# Mutating a nanobody against GrpE

The target is the nucleotide exchange factor GrpE from Sutterellaceae.

Target sequence: MPSEQQLTKAIINMAVEAWHFKEAFEQMIAKAKPEDQVRYRNQLKWSLQRTKEALATAGLHVADIPEGMPFNPSLKITAVNMDEFEPGDDIVIEQVLEPTILTADNRIAHIGSATLATAAEFNATSEPA

Starting nanobody, numbered sequentially along the chain: QVQLQESGGGLVQAGGSLRLSCTYSGQTFLVYAFGWFRQAPGKERETVATITLKTGRTQYADAVKGRFTISRDNAKDTVYLEMNSLKPEDTAVYYCASLYYPRGELQVLNWGQGTQVTVSS

Predicted structure:
């Protein structure tokens, strides 16, 4: 019989892999015909909601750390390229590489990782007006 | 999973210019960035420039800053390296590569076959 610790780790690993699949599927949606993209995003959103509910049953949730969010050291995520920046740089989360998984009381169950960029670099890739 | 095809290498005189192209195909869902690397005879392969797939953020080796420009055309699934003010020390086999973060460290996922760039005096 696996321990509760082993089962929790397995659930966390499954959640991390589902998150990676979500990221991959978003890239595939972006290459779909524009008229289909809204429909596919809605289907993905429904699936992600079911996954979120299943994690909540296990007392877990994915930390809300969106791309473009201002970075500060108290964020519960590991910055993999922090050495590229100087104190005082205007830094944002560029890309989440692996999600942070939290317990219901917001303790870290699995620490994720992200890359950083300056706000100027990040905004240069923003959609045109 | 990602296939990479370089083109545009050749012989050029010092001070000249070349534009390398790298067309990629297949699934890019693991790919964080693309990069150009080079290997001169008797030397280790070194990073020349990188560009992120999602955000277009670029980085350059010190030796090529101001002379080389990496860019991408997502409509053509192509990454470019525009090389200006070429020097004999830029002579190398140039490789396109896809890059990913499997365990928090940036690593090459796939390599191209390489294209020779030769800069004569």
């Amino acid at each position: 019989m696996p321990s509760e610790q082993q089962l929790t780790k397995a659930i966390i690993n499954m959640a991390v892999e589902a998150w990676h699949f979500k990221e991959a599927f978003e890239q595939m949606i972006a290459k779909a015909k524009p008229e289909d993209q809204v429909r596919y995003r809605n289907q993905l959103k429904w699936s992600l909601q079911r996954t979120k509910e299943a994690l909540a049953t296990a007392g877990l949730h994915v930390a809300d750390i969106p791309e473009g969010m201002p970075f500060n050291p108290s964020l519960k995520i590991t910055a993999v390229n922090m050495d590229e920046f100087e104190p005082g740089d205007d830094i944002v989360i560029e890309q989440v590489l692996e999600p942070t998984i939290l317990t219901a009381d917001n303790r870290i169950a699995h620490i994720g990782s992200a890359t950083l960029a300056t706000a100027a670099e990040f905004n240069a890739t923003s959609e045109p007006a | 999973q990602v296939q990479l095809q370089e083109s545009g290498g050749g012989l050029v005189q010092a001070g000249g210019s070349l534009r390398l192209s790298c067309t990629y195909s297949g699934q890019t869902f693991l790919v964080y960035a693309f990069g150009w690397f080079r290997q001169a005879p008797g030397k280790e392969r070194e990073t020349v420039a990188t560009i992120t797939l999602k955000t277009g953020r670029t980085q350059y080796a010190d030796a090529v800053k101001g002379r080389f420009t990496i860019s991408r055309d997502n409509a053509k699934d192509t990454v470019y390296l525009e090389m200006n003010s070429l020097k004999p020390e830029d002579t190398a086999v140039y490789y396109c590569a896809s890059l990913y973060y499997p365990r928090g460290e940036l690593q090459v996922l796939n390599w191209g076959q390489g294209t020779q760039v030769t800069v004569s005096s």

All structures and binding outcomes here come from computation, not experiment.

## 1. Positions 29 and 32

Q: How does the nanobody fare with leucine in place of Phe29 and asparagine in place of Tyr32, both in CDR1?

A: The mutant scores below the starting design, which remains the incumbent, the best so far. Phe29 packs on target Ala24, while Tyr32 hydrogen-bonds to target Glu94 and rests against Gln95 and Thr115. The smaller replacements may fall short of these partners, but no reliable pose emerges to check.

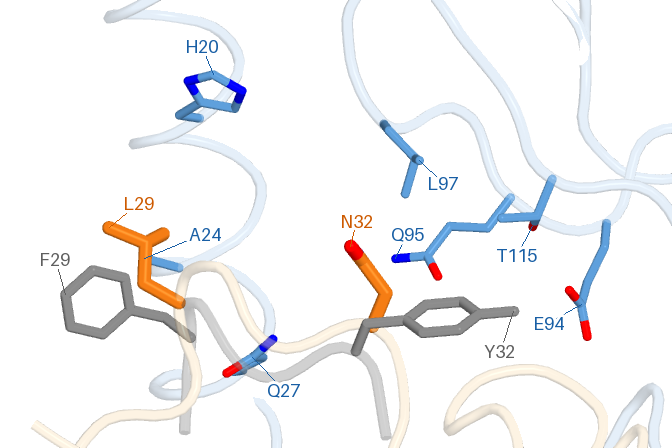
Asn32 and Leu29 (orange) replace the old side chains (gray) near target Ala24, Glu94 and Thr115 (blue). Throughout, dashed lines are the polar contacts of just the one model drawn; some don't hold up in repeat predictions, and the text doesn't count them.

## 2. Positions 28 and 101

Q: What about phenylalanine in place of CDR1's Thr28 and leucine in place of CDR3's Tyr101?

A: Predicted affinity is far lower, and the incumbent stays. Thr28 only grazes target Gln27, whereas Tyr101 covers target Val80, Leu97 and Thr115. Losing that broad ring is a plausible cause, though the mutant's placement is uncertain and neither mutation is isolated.

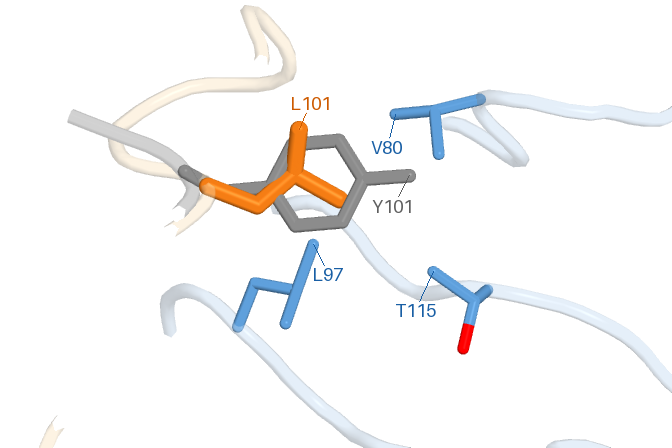
Leucine in place of Tyr101, with target Val80, Leu97 and Thr115.

## 3. Positions 55 and 101

Q: What follows from isoleucine in place of Thr55, in CDR2, and glutamine in place of Tyr101?

A: This mutant is expected to be a much weaker binder and is set aside. Thr55 hydrogen-bonds to target Glu94 and packs against it and Phe122. Isoleucine lacks the hydroxyl for that bond, and polar glutamine seems ill suited to Tyr101's largely nonpolar patch. Without a dependable pose, both explanations are tentative.

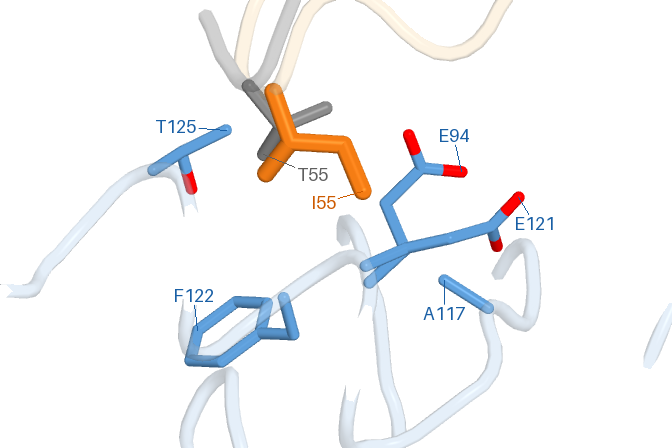
Isoleucine in place of Thr55, near target Glu94 and Phe122.

## 4. Positions 32 and 55

Q: What is the effect of glutamate in place of Tyr32 and arginine in place of Thr55?

A: The mutant scores far below the incumbent and is dropped. Both original residues hydrogen-bond to target Glu94. Glutamate could repel that carboxylate, and arginine may be too long for threonine's space, but the model settles on no convincing arrangement.

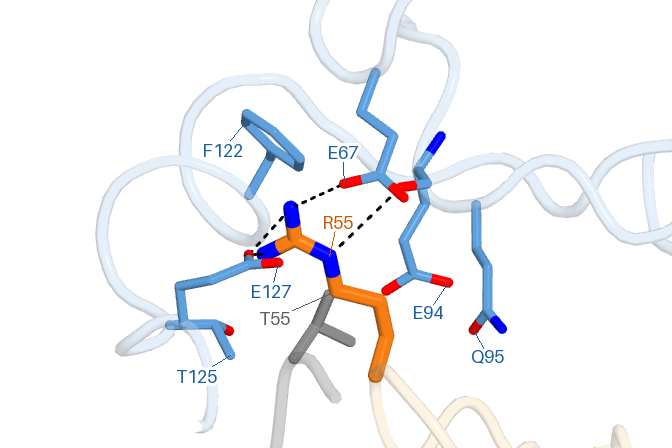
Arginine in place of Thr55, near target Glu67, Glu94 and Phe122.

## 5. Position 54

Q: How does arginine in place of Lys54, in CDR2, compare?

A: It is expected to hurt, so lysine stays. Arginine keeps the salt bridge to target Glu67 and adds a backbone hydrogen bond to Thr125, but loses lysine's packing on Glu67 and Gln95. The pose shifts, and the binder's Arg57 trades target Glu94 for Glu121 and Phe85. Preserving the charge is apparently not enough.

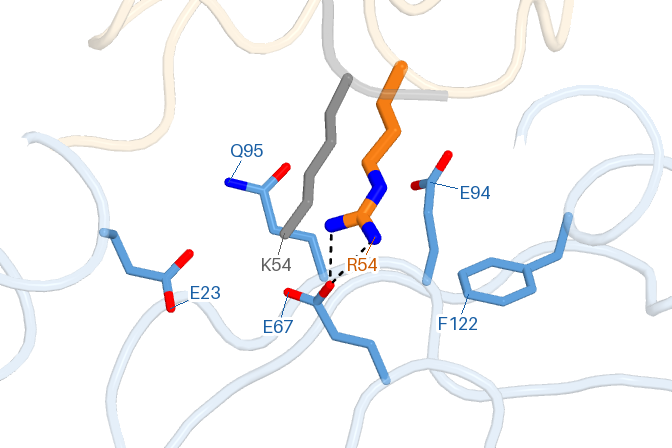
Arginine in place of Lys54, with target Glu67, Glu94 and Gln95.

## 6. Positions 30 and 104

Q: What happens with proline in place of CDR1's Leu30 and asparagine in place of CDR3's Gly104?

A: Predicted affinity is higher, and this mutant becomes the incumbent. Glycine scarcely reaches target Val80, while asparagine packs on it and hydrogen-bonds to target Ser113. Position 30 makes no lasting contact either way, though proline might stiffen the loop. Elsewhere, the binder's Thr52 and Lys54 gain contact with target Glu94 as Arg57 loses it. The credit belongs to the pair.

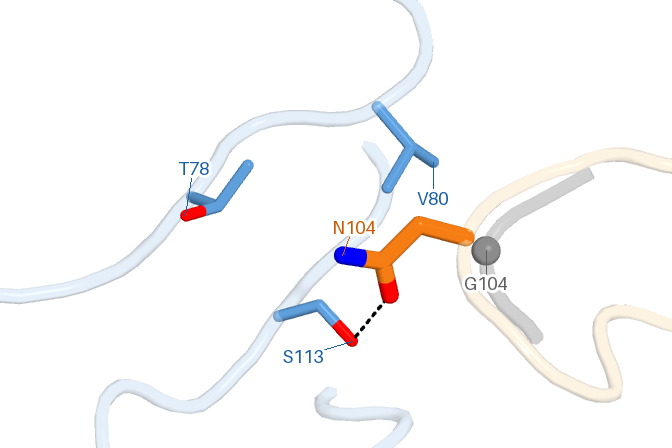
Asparagine in place of Gly104, with target Thr78, Val80 and Ser113.

## 7. Position 29

Q: What does leucine in place of Phe29 do on its own?

A: The mutant is expected to be a weaker binder, so it is not kept. In the incumbent, Phe29 lies against His20, Glu23 and Ala24 on a target helix, and its backbone hydrogen-bonds to Gln27. Leucine retains only Glu23 and Ala24, suggesting that a ring spans this surface better.

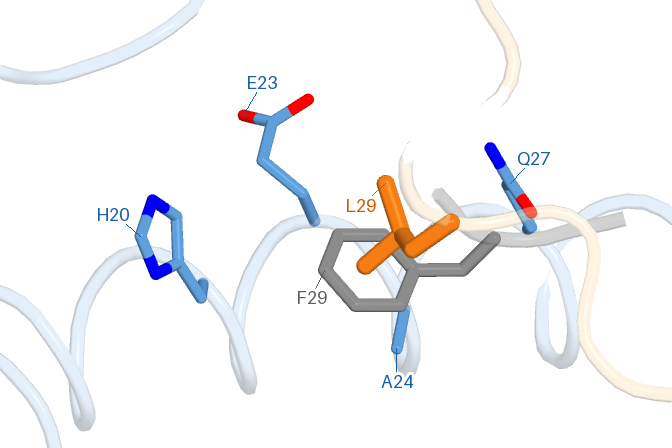
Leucine in place of Phe29, with target His20, Glu23, Ala24 and Gln27.

## 8. Position 29

Q: What does tyrosine in place of Phe29 do on its own?

A: It is expected to help, and it enters the incumbent. Tyrosine preserves phenylalanine's contacts and adds a hydrogen bond to target His20. The likely advantage is its hydroxyl, which offers histidine a polar partner without sacrificing the ring.

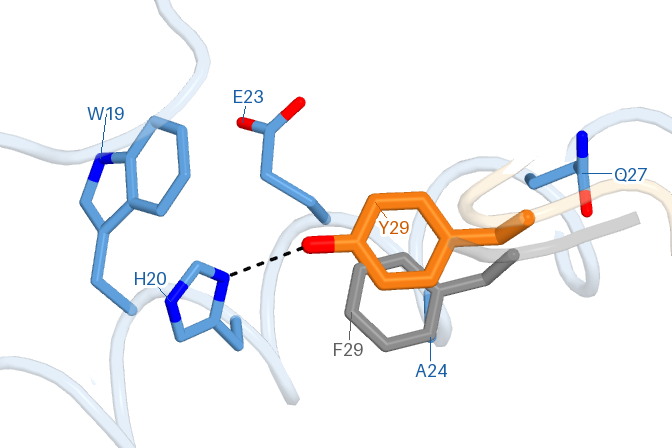
Tyrosine in place of Phe29, with target His20, Glu23, Ala24 and Gln27.

## 9. Positions 55 and 57

Q: How does CDR2 respond to glutamine in place of Thr55 and tyrosine in place of Arg57?

A: Predicted affinity is much lower, leaving the incumbent unchanged. Glutamine hydrogen-bonds to target Glu67 instead of Glu94. Tyrosine packs on target Glu94, Ala117 and Glu121 but cannot form arginine's salt bridges to Glu84 and Glu121, and the pose moves. Removing positive charge from this acidic area probably contributes, although either mutation could be costly.

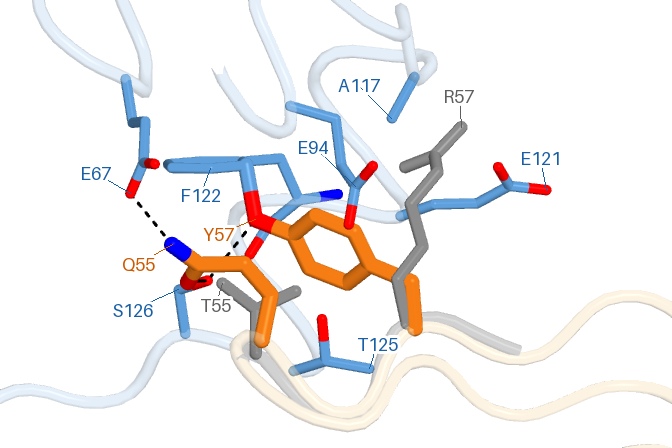
Tyr57 and Gln55 near target Glu67, Glu94 and Glu121, with the old binder laid onto the new pose.

## 10. Positions 52 and 103

Q: What comes of serine in place of both CDR2's Thr52 and CDR3's Arg103?

A: The mutant scores above the incumbent and succeeds it. Thr52 only brushes target Glu94 in the incumbent's model, whereas Ser52 hydrogen-bonds to it, perhaps because a smaller side chain orients its hydroxyl more freely. Neither residue at 103 has a steady target contact. The binder's Arg57 gains packing on target Ala117, while Asn104 loses its bond to target Ser113. Which serine matters is unresolved.

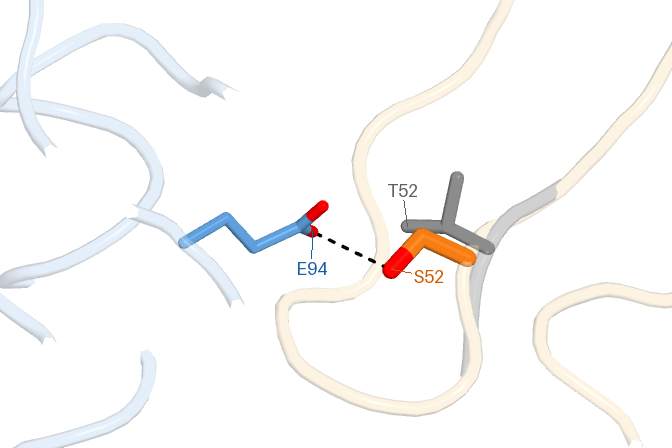
Serine in place of Thr52, beside target Glu94.

## 11. Positions 100 and 105

Q: What if CDR3 carries arginine in place of both Tyr100 and Glu105?

A: The pair is expected to hurt greatly and is discarded. Neither original residue steadily contacts the target; Arg100 just skims target His20, and Arg105 finds no regular partner. The damage may be indirect, since the binder's Tyr29 loses its packing and hydrogen bond with target His20, and Thr28 loses its bond to target Gln27.

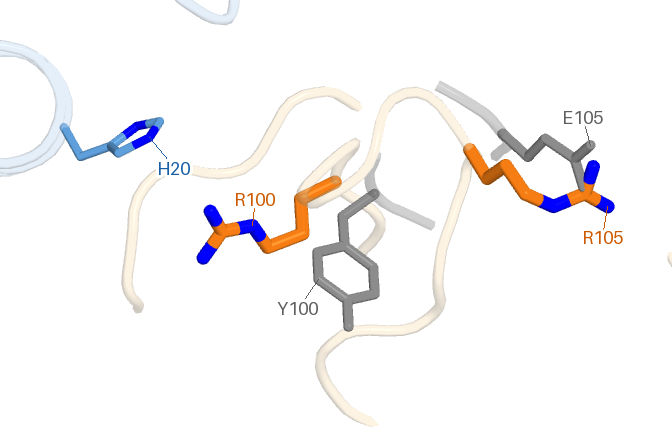
Arginines in place of Tyr100 and Glu105, with target His20.

## 12. Positions 29 and 57

Q: Where do leucine in place of Tyr29 and lysine in place of Arg57 leave the design?

A: It scores far below the incumbent, which stands. Leucine still packs on target His20 and Ala24 but loses Glu23 and the hydrogen bonds to His20 and Gln27. Lysine keeps the salt bridge to target Glu84 and reaches Glu94 and the Leu116 backbone, yet gives up Glu121, Phe85 and Ala117. Arginine's broad, flat tip may suit this site better, but the earlier result for Leu29 cautions against blaming lysine alone.

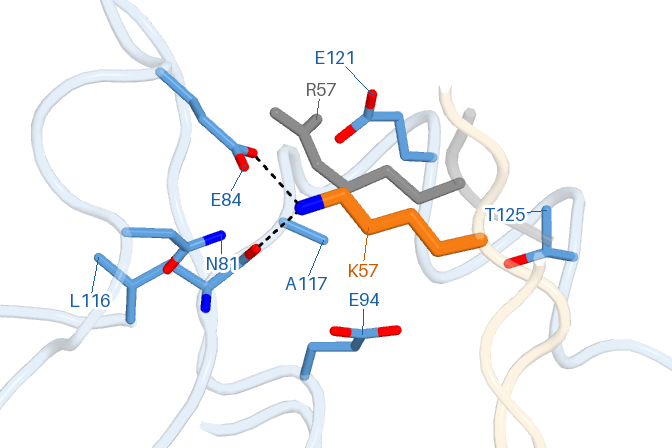
Lysine in place of Arg57, with target Glu84, Glu94, Leu116 and Glu121.

## 13. Positions 52 and 101

Q: What results from lysine in place of Ser52 and valine in place of Tyr101?

A: A much weaker binder is expected, and neither mutation is carried forward. Lysine may crowd the spot where serine bonds to target Glu94, and valine is probably too short to cover target Val80, Leu97 and Thr115. No trustworthy pose is available to confirm either idea.

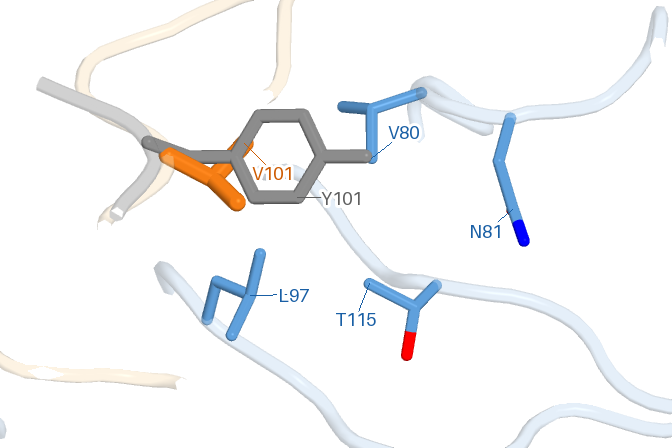
Valine in place of Tyr101, with target Val80, Leu97 and Thr115.

## 14. Positions 55 and 101

Q: How do serine in place of Thr55 and tryptophan in place of Tyr101 fare?

A: Predicted affinity is about the same, so the incumbent is retained. Serine keeps threonine's hydrogen bond to target Glu94 and its packing on Glu94 and Phe122, adding a backbone bond to Glu94. Tryptophan covers tyrosine's patch plus target Asn81. A small hydroxyl residue and a large ring both seem tolerated, though the extra contacts bring no net gain.

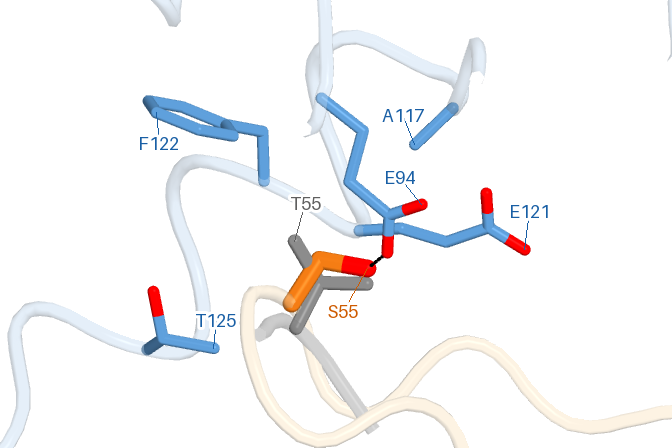
Serine in place of Thr55, near target Glu94 and Phe122.

## 15. Positions 54 and 101

Q: How do histidine in place of Lys54 and tryptophan in place of Tyr101 fare?

A: The mutant scores far below the incumbent and is not adopted. Histidine packs on target Glu94 and Gln95, but offers Glu67 only a hydrogen bond where lysine forms a salt bridge. Tryptophan makes the same contacts as in the previous mutant, so suspicion falls on the mostly uncharged histidine, although it is not tested alone.

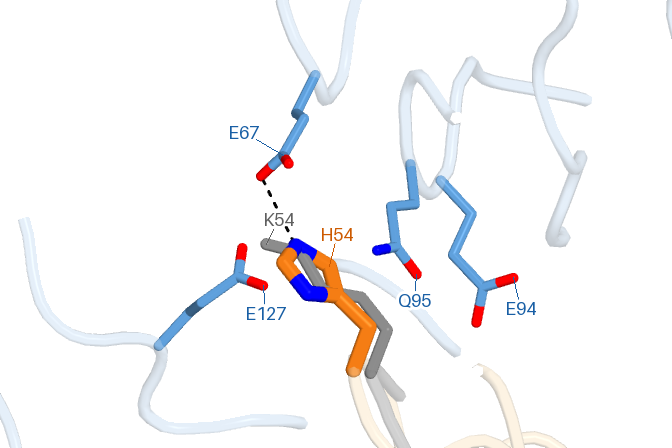
Histidine in place of Lys54, with target Glu67, Glu94 and Gln95.

## What the predictions favor

The best design carries Tyr29, Pro30, Ser52, Ser103 and Asn104. It scores far above the start, with a confidently modelled interface.

Final sequence: QVQLQESGGGLVQAGGSLRLSCTYSGQTYPVYAFGWFRQAPGKERETVATISLKTGRTQYADAVKGRFTISRDNAKDTVYLEMNSLKPEDTAVYYCASLYYPSNELQVLNWGQGTQVTVSS

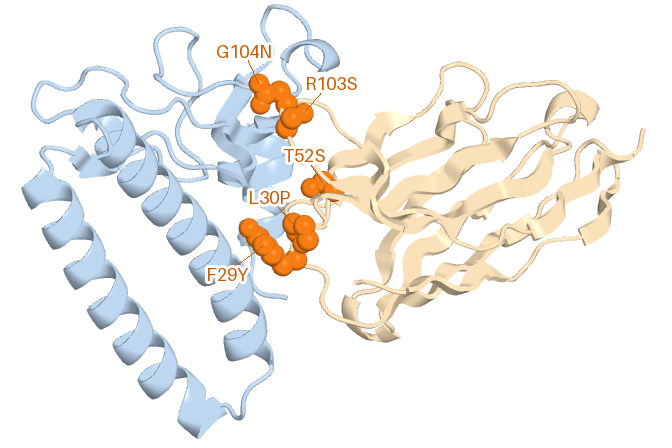
The final complex, with the target pale blue, the binder pale orange and the side chains that differ from the start as orange spheres.

The predictions favor aromatic rings at the binder's 29 and 101. Tyrosine does best at 29, lying along the target helix and bonding to His20. At 101, tyrosine, or possibly tryptophan, covers target Val80, Leu97 and Thr115, while Asn104 adds packing on Val80.

Around target Glu94, they favor hydroxyl donors: the binder's Tyr32 and small residues at 52 and 55. The neighboring acids suit particular positive side chains, with Lys54 facing target Glu67 and Arg57 facing target Glu84 and Glu121.

The clearest things to avoid, each tested alone, are leucine at 29 and arginine at 54. Paired mutations also argue, less directly, against nonaromatic residues at 32 or 101, larger ones at 52 or 55, histidine at 54, replacing Arg57, and putting arginines at 100 and 105.